Client: What surface of the target does this minibinder cover?

Consultant: It lies along the helical length of the SlyX homolog from Oceanisphaera, covering a stripe of leucine, isoleucine and methionine bordered by polar and charged residues. Every structure and outcome here is a model's prediction, not an experimental finding.

Client: The target sequence is: MNEDIIHRLEQLETRLSFQDDTIEQLNQEMTALGAETTRLKAQLSLMVKKLKELQPGEVANQTEETPPPHY

The starting binder is: NPLLDAVRAVAESAGRVVIPGAIMRQIRRIARERRRTRRALRRIVAAGDDEREARRLIRRAQRLFDQLIALVALAQMTMRYKRAHGLPPNNNQ

Co-folded model of the target and the binder:
């Protein structure tokens, strides 16, 4: 294999490794942000359920089994 | 109504936690393609044949690298801006 190609490959490998590390850090940050979003959504769901329990005479169990809303 | 106000506040907080899903999907797709190109290049160089194909794969890997620079920067900017400032959605961003 040509010496120029081997040299280009070695330089490329270094840059690709740094980019892979950066992307992995980004994945970890995105996972943490997703977990926070899930916690906030769960908190909202509990608050909505509590609000429904304060409404007079309503049996909320039938309505609480509906599928999650779509986007 | 204090309970209703609390529900609205939580909903607004959840809306501000925005994950750039489309950007991350593109990053993962291009990263997979880049890894496949890197593997193919390593095989050709190890075999010591087909210099034309090796040069083609180097150029492809460089293009994919450049595409990822732009997408990763955009994703990082979005997350760091929201983390650092905590700005409401309708502010000047």

Each round edits the parent, the best design so far. What does M79Q do in helix 2?

Consultant: It comes out behind in the prediction. M79 rests against target E29, M30 and L33, whereas glutamine keeps only L33. A polar amide probably suits this largely greasy patch less well.

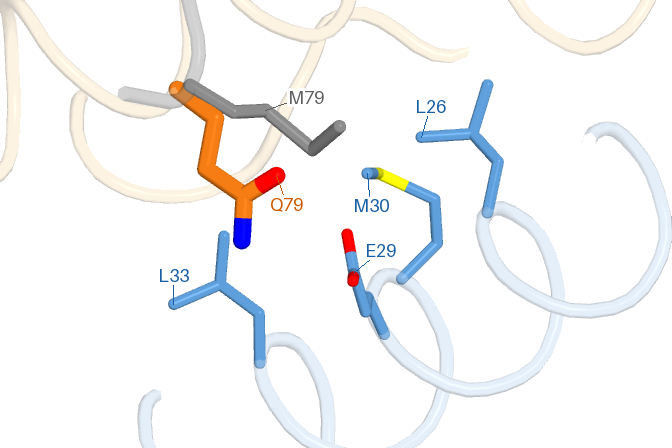
M79Q by target L26, E29, M30 and L33, with the old side chain gray, the new one orange and target residues blue. These views use one predicted model apiece and draw its polar contacts as dashes; a bond that most other predictions lack is treated as absent in the text.

Client: And A75M, a turn earlier?

Consultant: That is inferior by the score. Methionine keeps target L26 and adds M30, but the binder shifts, and its R38 loses salt bridges to target E13 and D20. The local gain may not repay that disturbance.

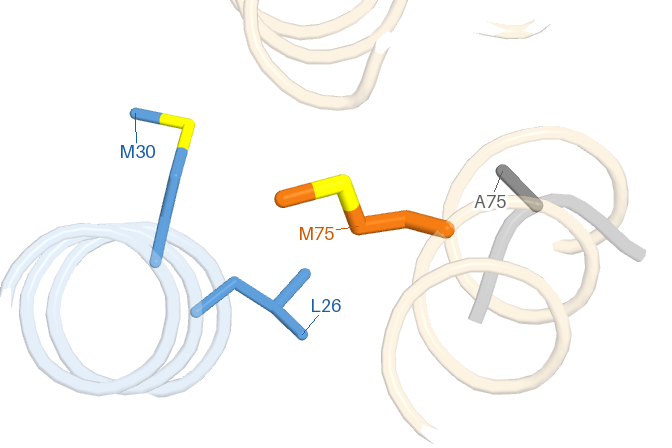
A75M beside target L26 and M30.

Client: How about R38K in helix 1 with Q76Y in helix 2?

Consultant: The pair is computed to be strongly unfavorable. In the parent, R38 pairs with target E13 and D20, while Q76 grazes target T22 and L26. The variant cannot be placed reliably, so neither edit can be singled out.

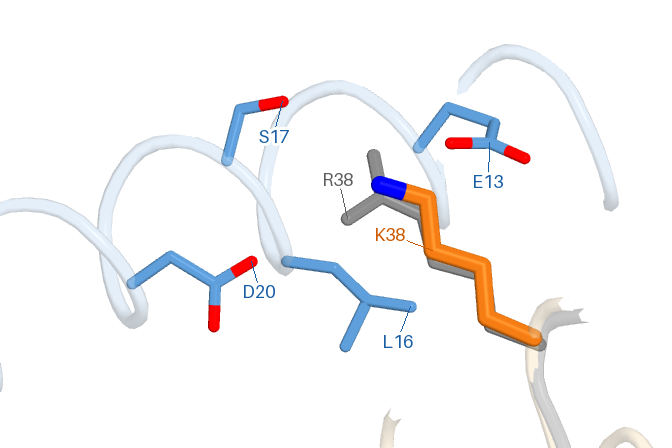
R38K overlaid on the parent's pose, with target E13, L16, S17 and D20.

Client: What of I27V in helix 1 plus E51R in helix 2?

Consultant: They fall behind in the prediction. Valine still meets target I23, and arginine retains target N2 and I5 but gives up M1. Binder V72 also leaves target L26. Thinner packing, from either edit, could be responsible.

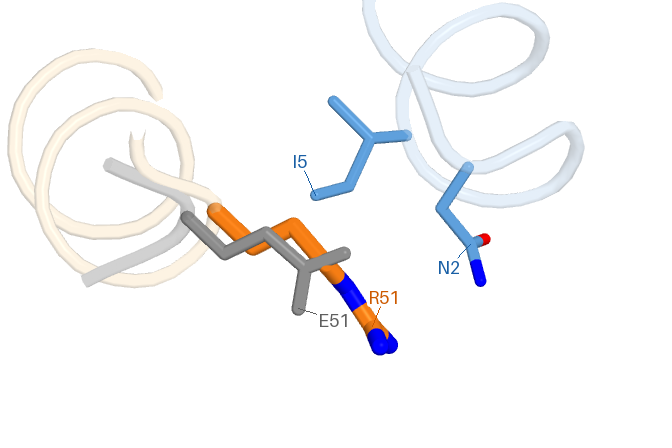
E51R near target N2 and I5.

Client: And I44W with V72L, again one on each helix?

Consultant: Far inferior by the score. I44 only brushes target M1, and V72 sits against target L26. Both replacements are larger, so crowding is plausible, but there is no trustworthy pose to confirm it.

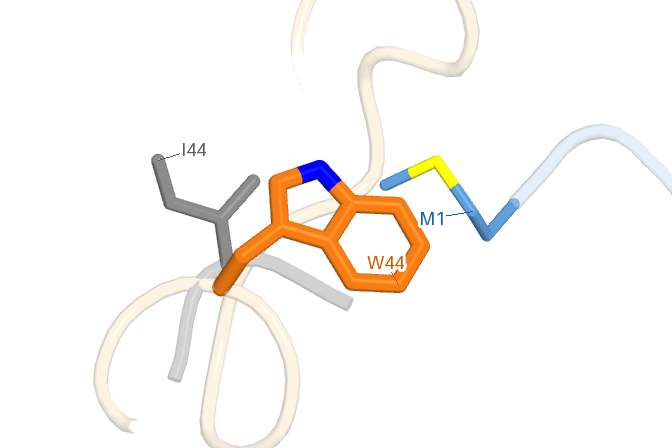
I44W overlaid on the parent's pose, near target M1.

Client: What happens with G48W, in the loop?

Consultant: It comes out far behind in the prediction. Glycine hardly reaches target M1, and with tryptophan the binder's placement becomes uncertain. The turn may need glycine's flexibility or small size.

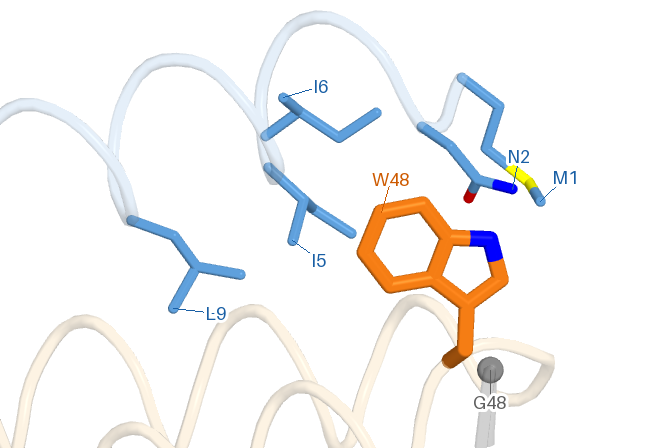
G48W with target M1, N2, I5, I6 and L9.

Client: How do R34M in helix 1 and A75W fare?

Consultant: They are about level by the score, so the parent stays. M34 keeps target L16 but loses arginine's polar links to Q19 and D20. W75 extends from target L26 to E29 and M30, and the pose moves. Gains and losses may cancel.

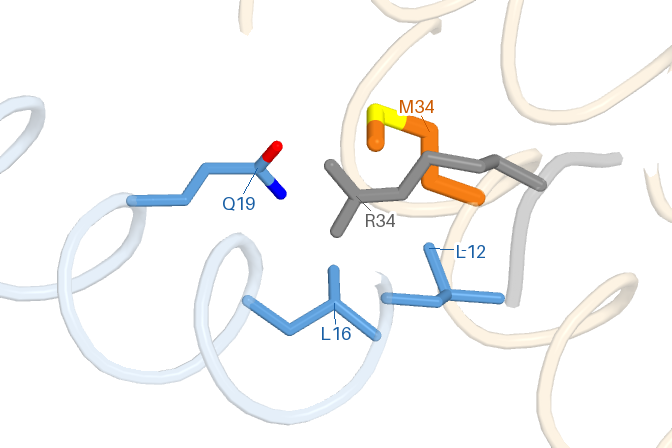
R34M beside target L12, L16 and Q19.

Client: What about D49G in the loop with I69N in helix 2?

Consultant: This pair comes out ahead in the prediction and becomes the parent. Where isoleucine merely skims target Q19, asparagine hydrogen-bonds to it. Position 49 stays marginal to the interface, though glycine might ease the turn. Binder R38 loses its salt bridges, while V45 and I58 gain packing. The credit cannot be divided between the edits.

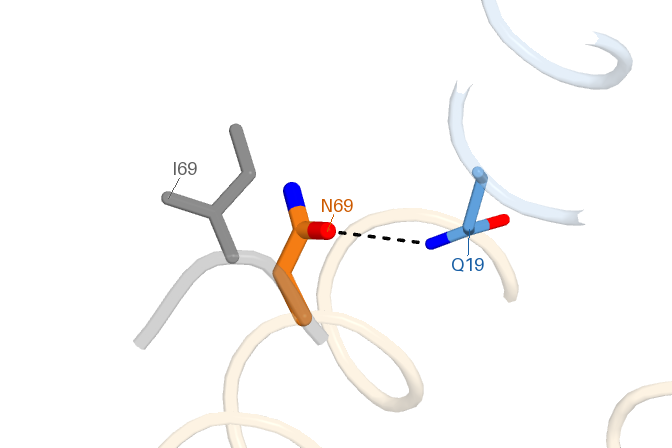
I69N next to target Q19.

Client: And L4N, early in helix 1?

Consultant: It is computed to be roughly neutral and is not kept. Leucine touches target L51 and K52, while asparagine finds no lasting partner, suggesting those contacts matter little.

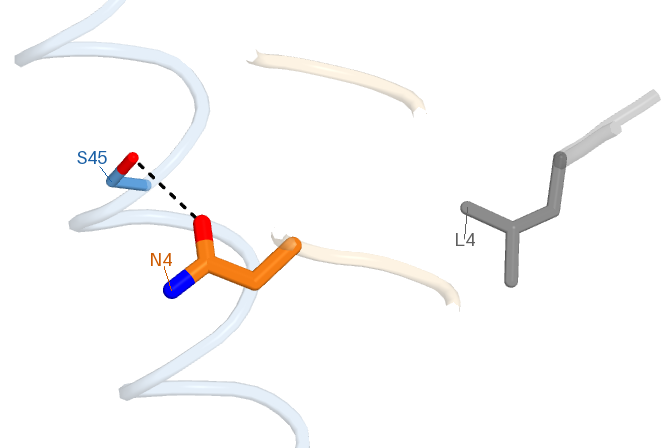
L4N with target S45.

Client: What does R38M do?

Consultant: It is superior by the score and is carried forward. The parent's arginine lies against target E13 and L16, now without salt bridges. Methionine meets target L12 and E13, and binder I58 and F65 also close onto L12. An uncharged chain apparently helps form a hydrophobic cluster there.

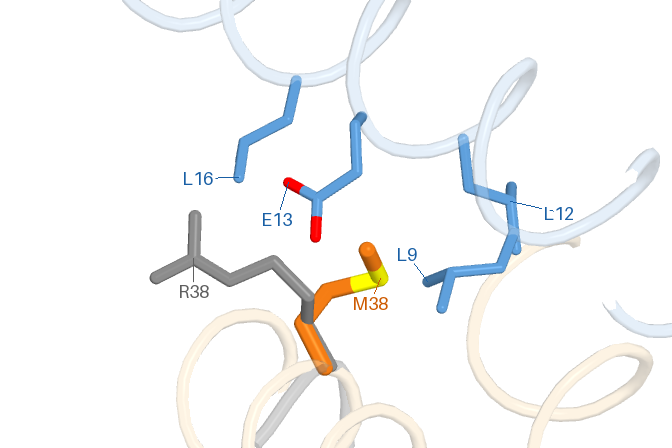
R38M among target L9, L12, E13 and L16.

Client: And M24P in helix 1 with Q76I?

Consultant: The prediction is about even, and neither is adopted. Proline gives up methionine's packing against target L26, N27 and M30, while position 76 remains peripheral. Proline also tends to strain helices, and the contacts do not explain why it is tolerated.

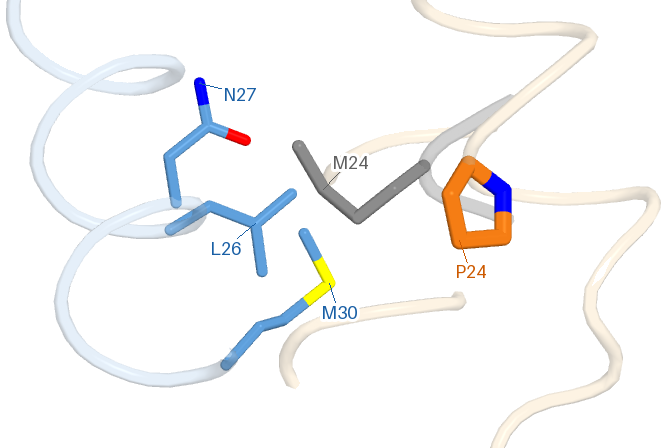
M24P near target L26, N27 and M30.

Client: How does F65M, in helix 2, compare?

Consultant: It roughly ties by the score, so F65 stays. Both side chains cover target L12, R15, L16 and Q19, which suggests that hydrophobic bulk matters more than the ring.

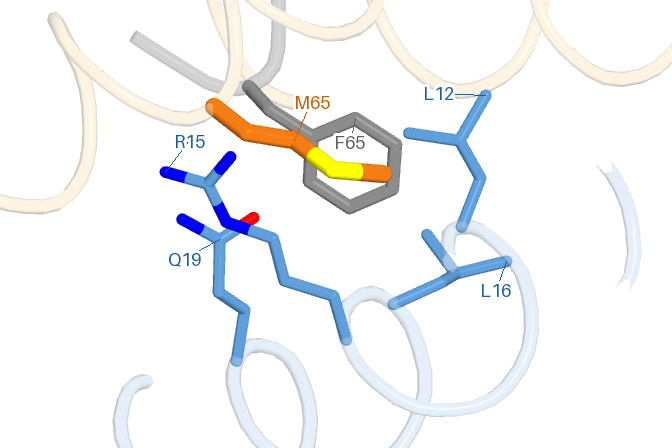
F65M against target L12, R15, L16 and Q19.

Client: And N69S?

Consultant: It is computed to make little difference, and N69 remains. Serine also hydrogen-bonds to target Q19, so either small polar residue seems to serve.

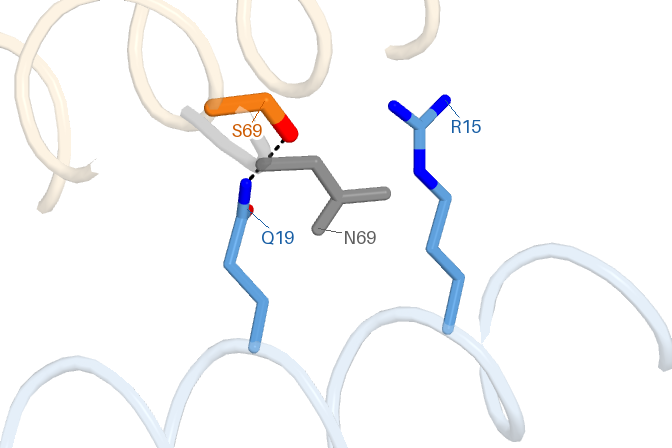
N69S by target R15 and Q19.

Client: What about R28Y in helix 1?

Consultant: That finishes about level in the prediction and is left out. Arginine scarcely meets target N27, whereas tyrosine hydrogen-bonds to it and leans on I23. Added contacts do not guarantee a better design.

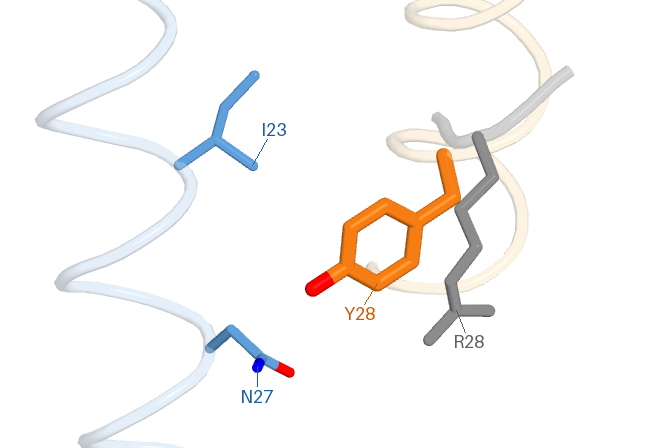
R28Y alongside target I23 and N27.

Client: And P20L, in the same helix?

Consultant: It is computed to be favorable and joins the parent. Both residues contact target M30, but leucine restores a backbone amide hydrogen and may make the helix more regular. Packing rearranges farther along: binder L3 and A6 gain target M47, and A9 gains target L40, while binder L4 loses target V48 and L51.

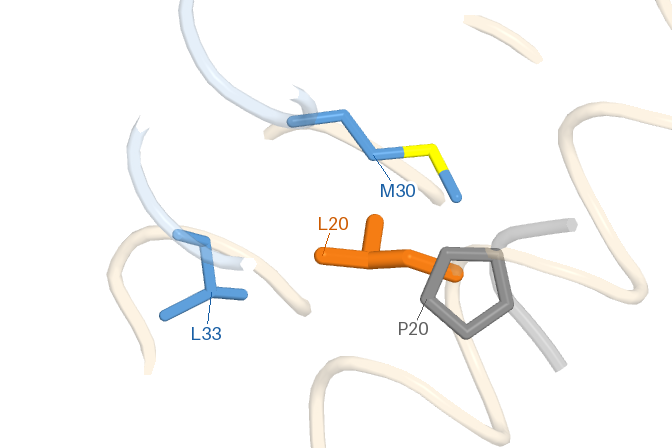
P20L beside target M30 and L33.

Client: What comes of R55F in helix 2?

Consultant: Essentially no change by the score, so R55 stays. Phenylalanine keeps target I5 and sheds both a salt bridge to D4 and a likely repulsion from R8, perhaps an even trade.

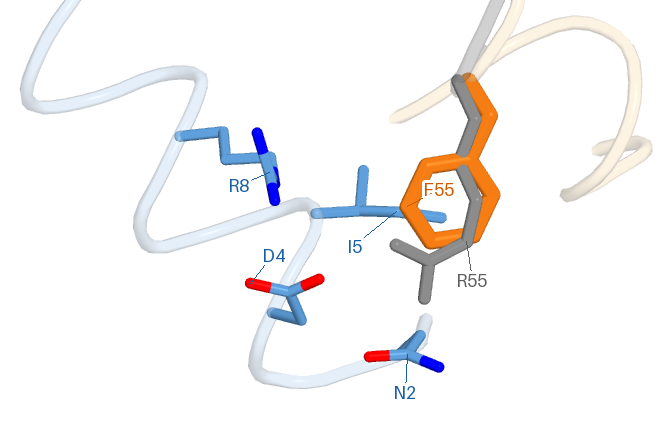
R55F with target N2, D4, I5 and R8.

Client: How about R34H?

Consultant: It comes out behind in the prediction. Histidine holds target L16 but loses the hydrogen bond to Q19 and the salt bridge to D20, probably for lack of reach and charge. Methionine also loses those links, but in that round A75W may compensate.

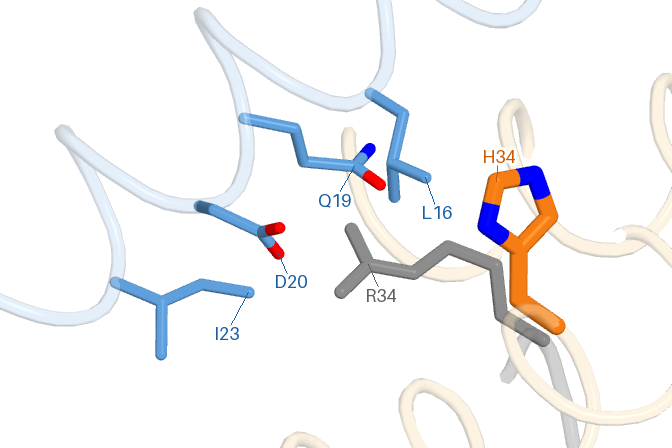
R34H near target L16, Q19, D20 and I23.

Client: And L41F in helix 1 with L68F in helix 2?

Consultant: Together they are inferior by the score. F41 spreads from target L9 to I5 and L12, and F68 adds target I23 to Q19. However, binder R34 loses its salt bridge to target D20, and F65 its backbone hydrogen bond to target Q19. One or both rings may displace their neighbors.

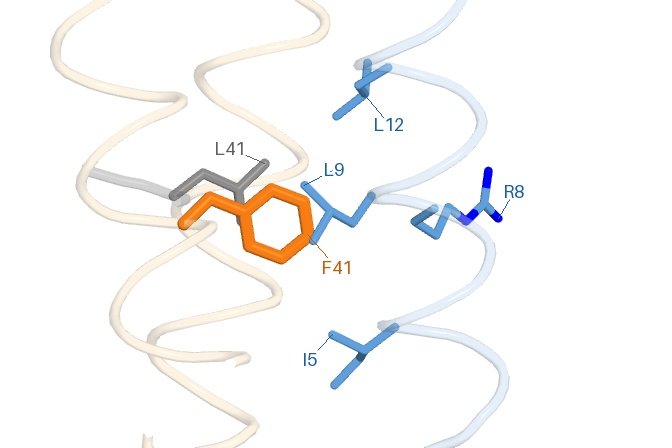
L41F among target I5, R8, L9 and L12.

Client: Which design is best overall?

Consultant: The one carrying P20L, R38M, D49G and I69N. It comes out far ahead of the start in the prediction, with a confidently modelled interface.

Its sequence is: NPLLDAVRAVAESAGRVVILGAIMRQIRRIARERRRTMRALRRIVAAGGDEREARRLIRRAQRLFDQLNALVALAQMTMRYKRAHGLPPNNNQ

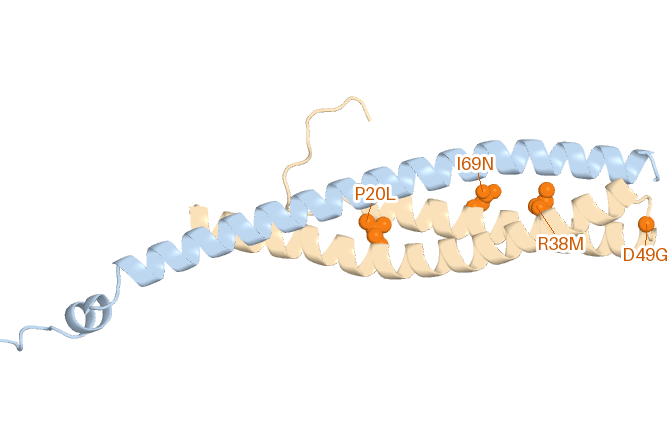
The final complex, with the target pale blue, the binder pale orange and side chains that differ from the start as orange spheres.

Client: So what does this target want from a binder?

Consultant: The predictions favor hydrophobic cover along the whole stripe. Binder M38, L41, I58 and F65 cover the stretch from target I5 to L16, with methionine also acceptable at 65. Binder L20 and M79 meet target M30, and binder V7 and V10 reach target L44.

They also favor polar partners for target Q19 and D20: a long, positive arginine at binder position 34, and probably a small hydrogen-bonding residue at 69, whose benefit appears only alongside G49.

They argue against proline at binder position 20, tryptophan at 48, methionine at 75 and glutamine at 79, as well as paired enlargements at 44 and 72 or at 41 and 68. Extra bulk has to be weighed against the contacts it disturbs elsewhere.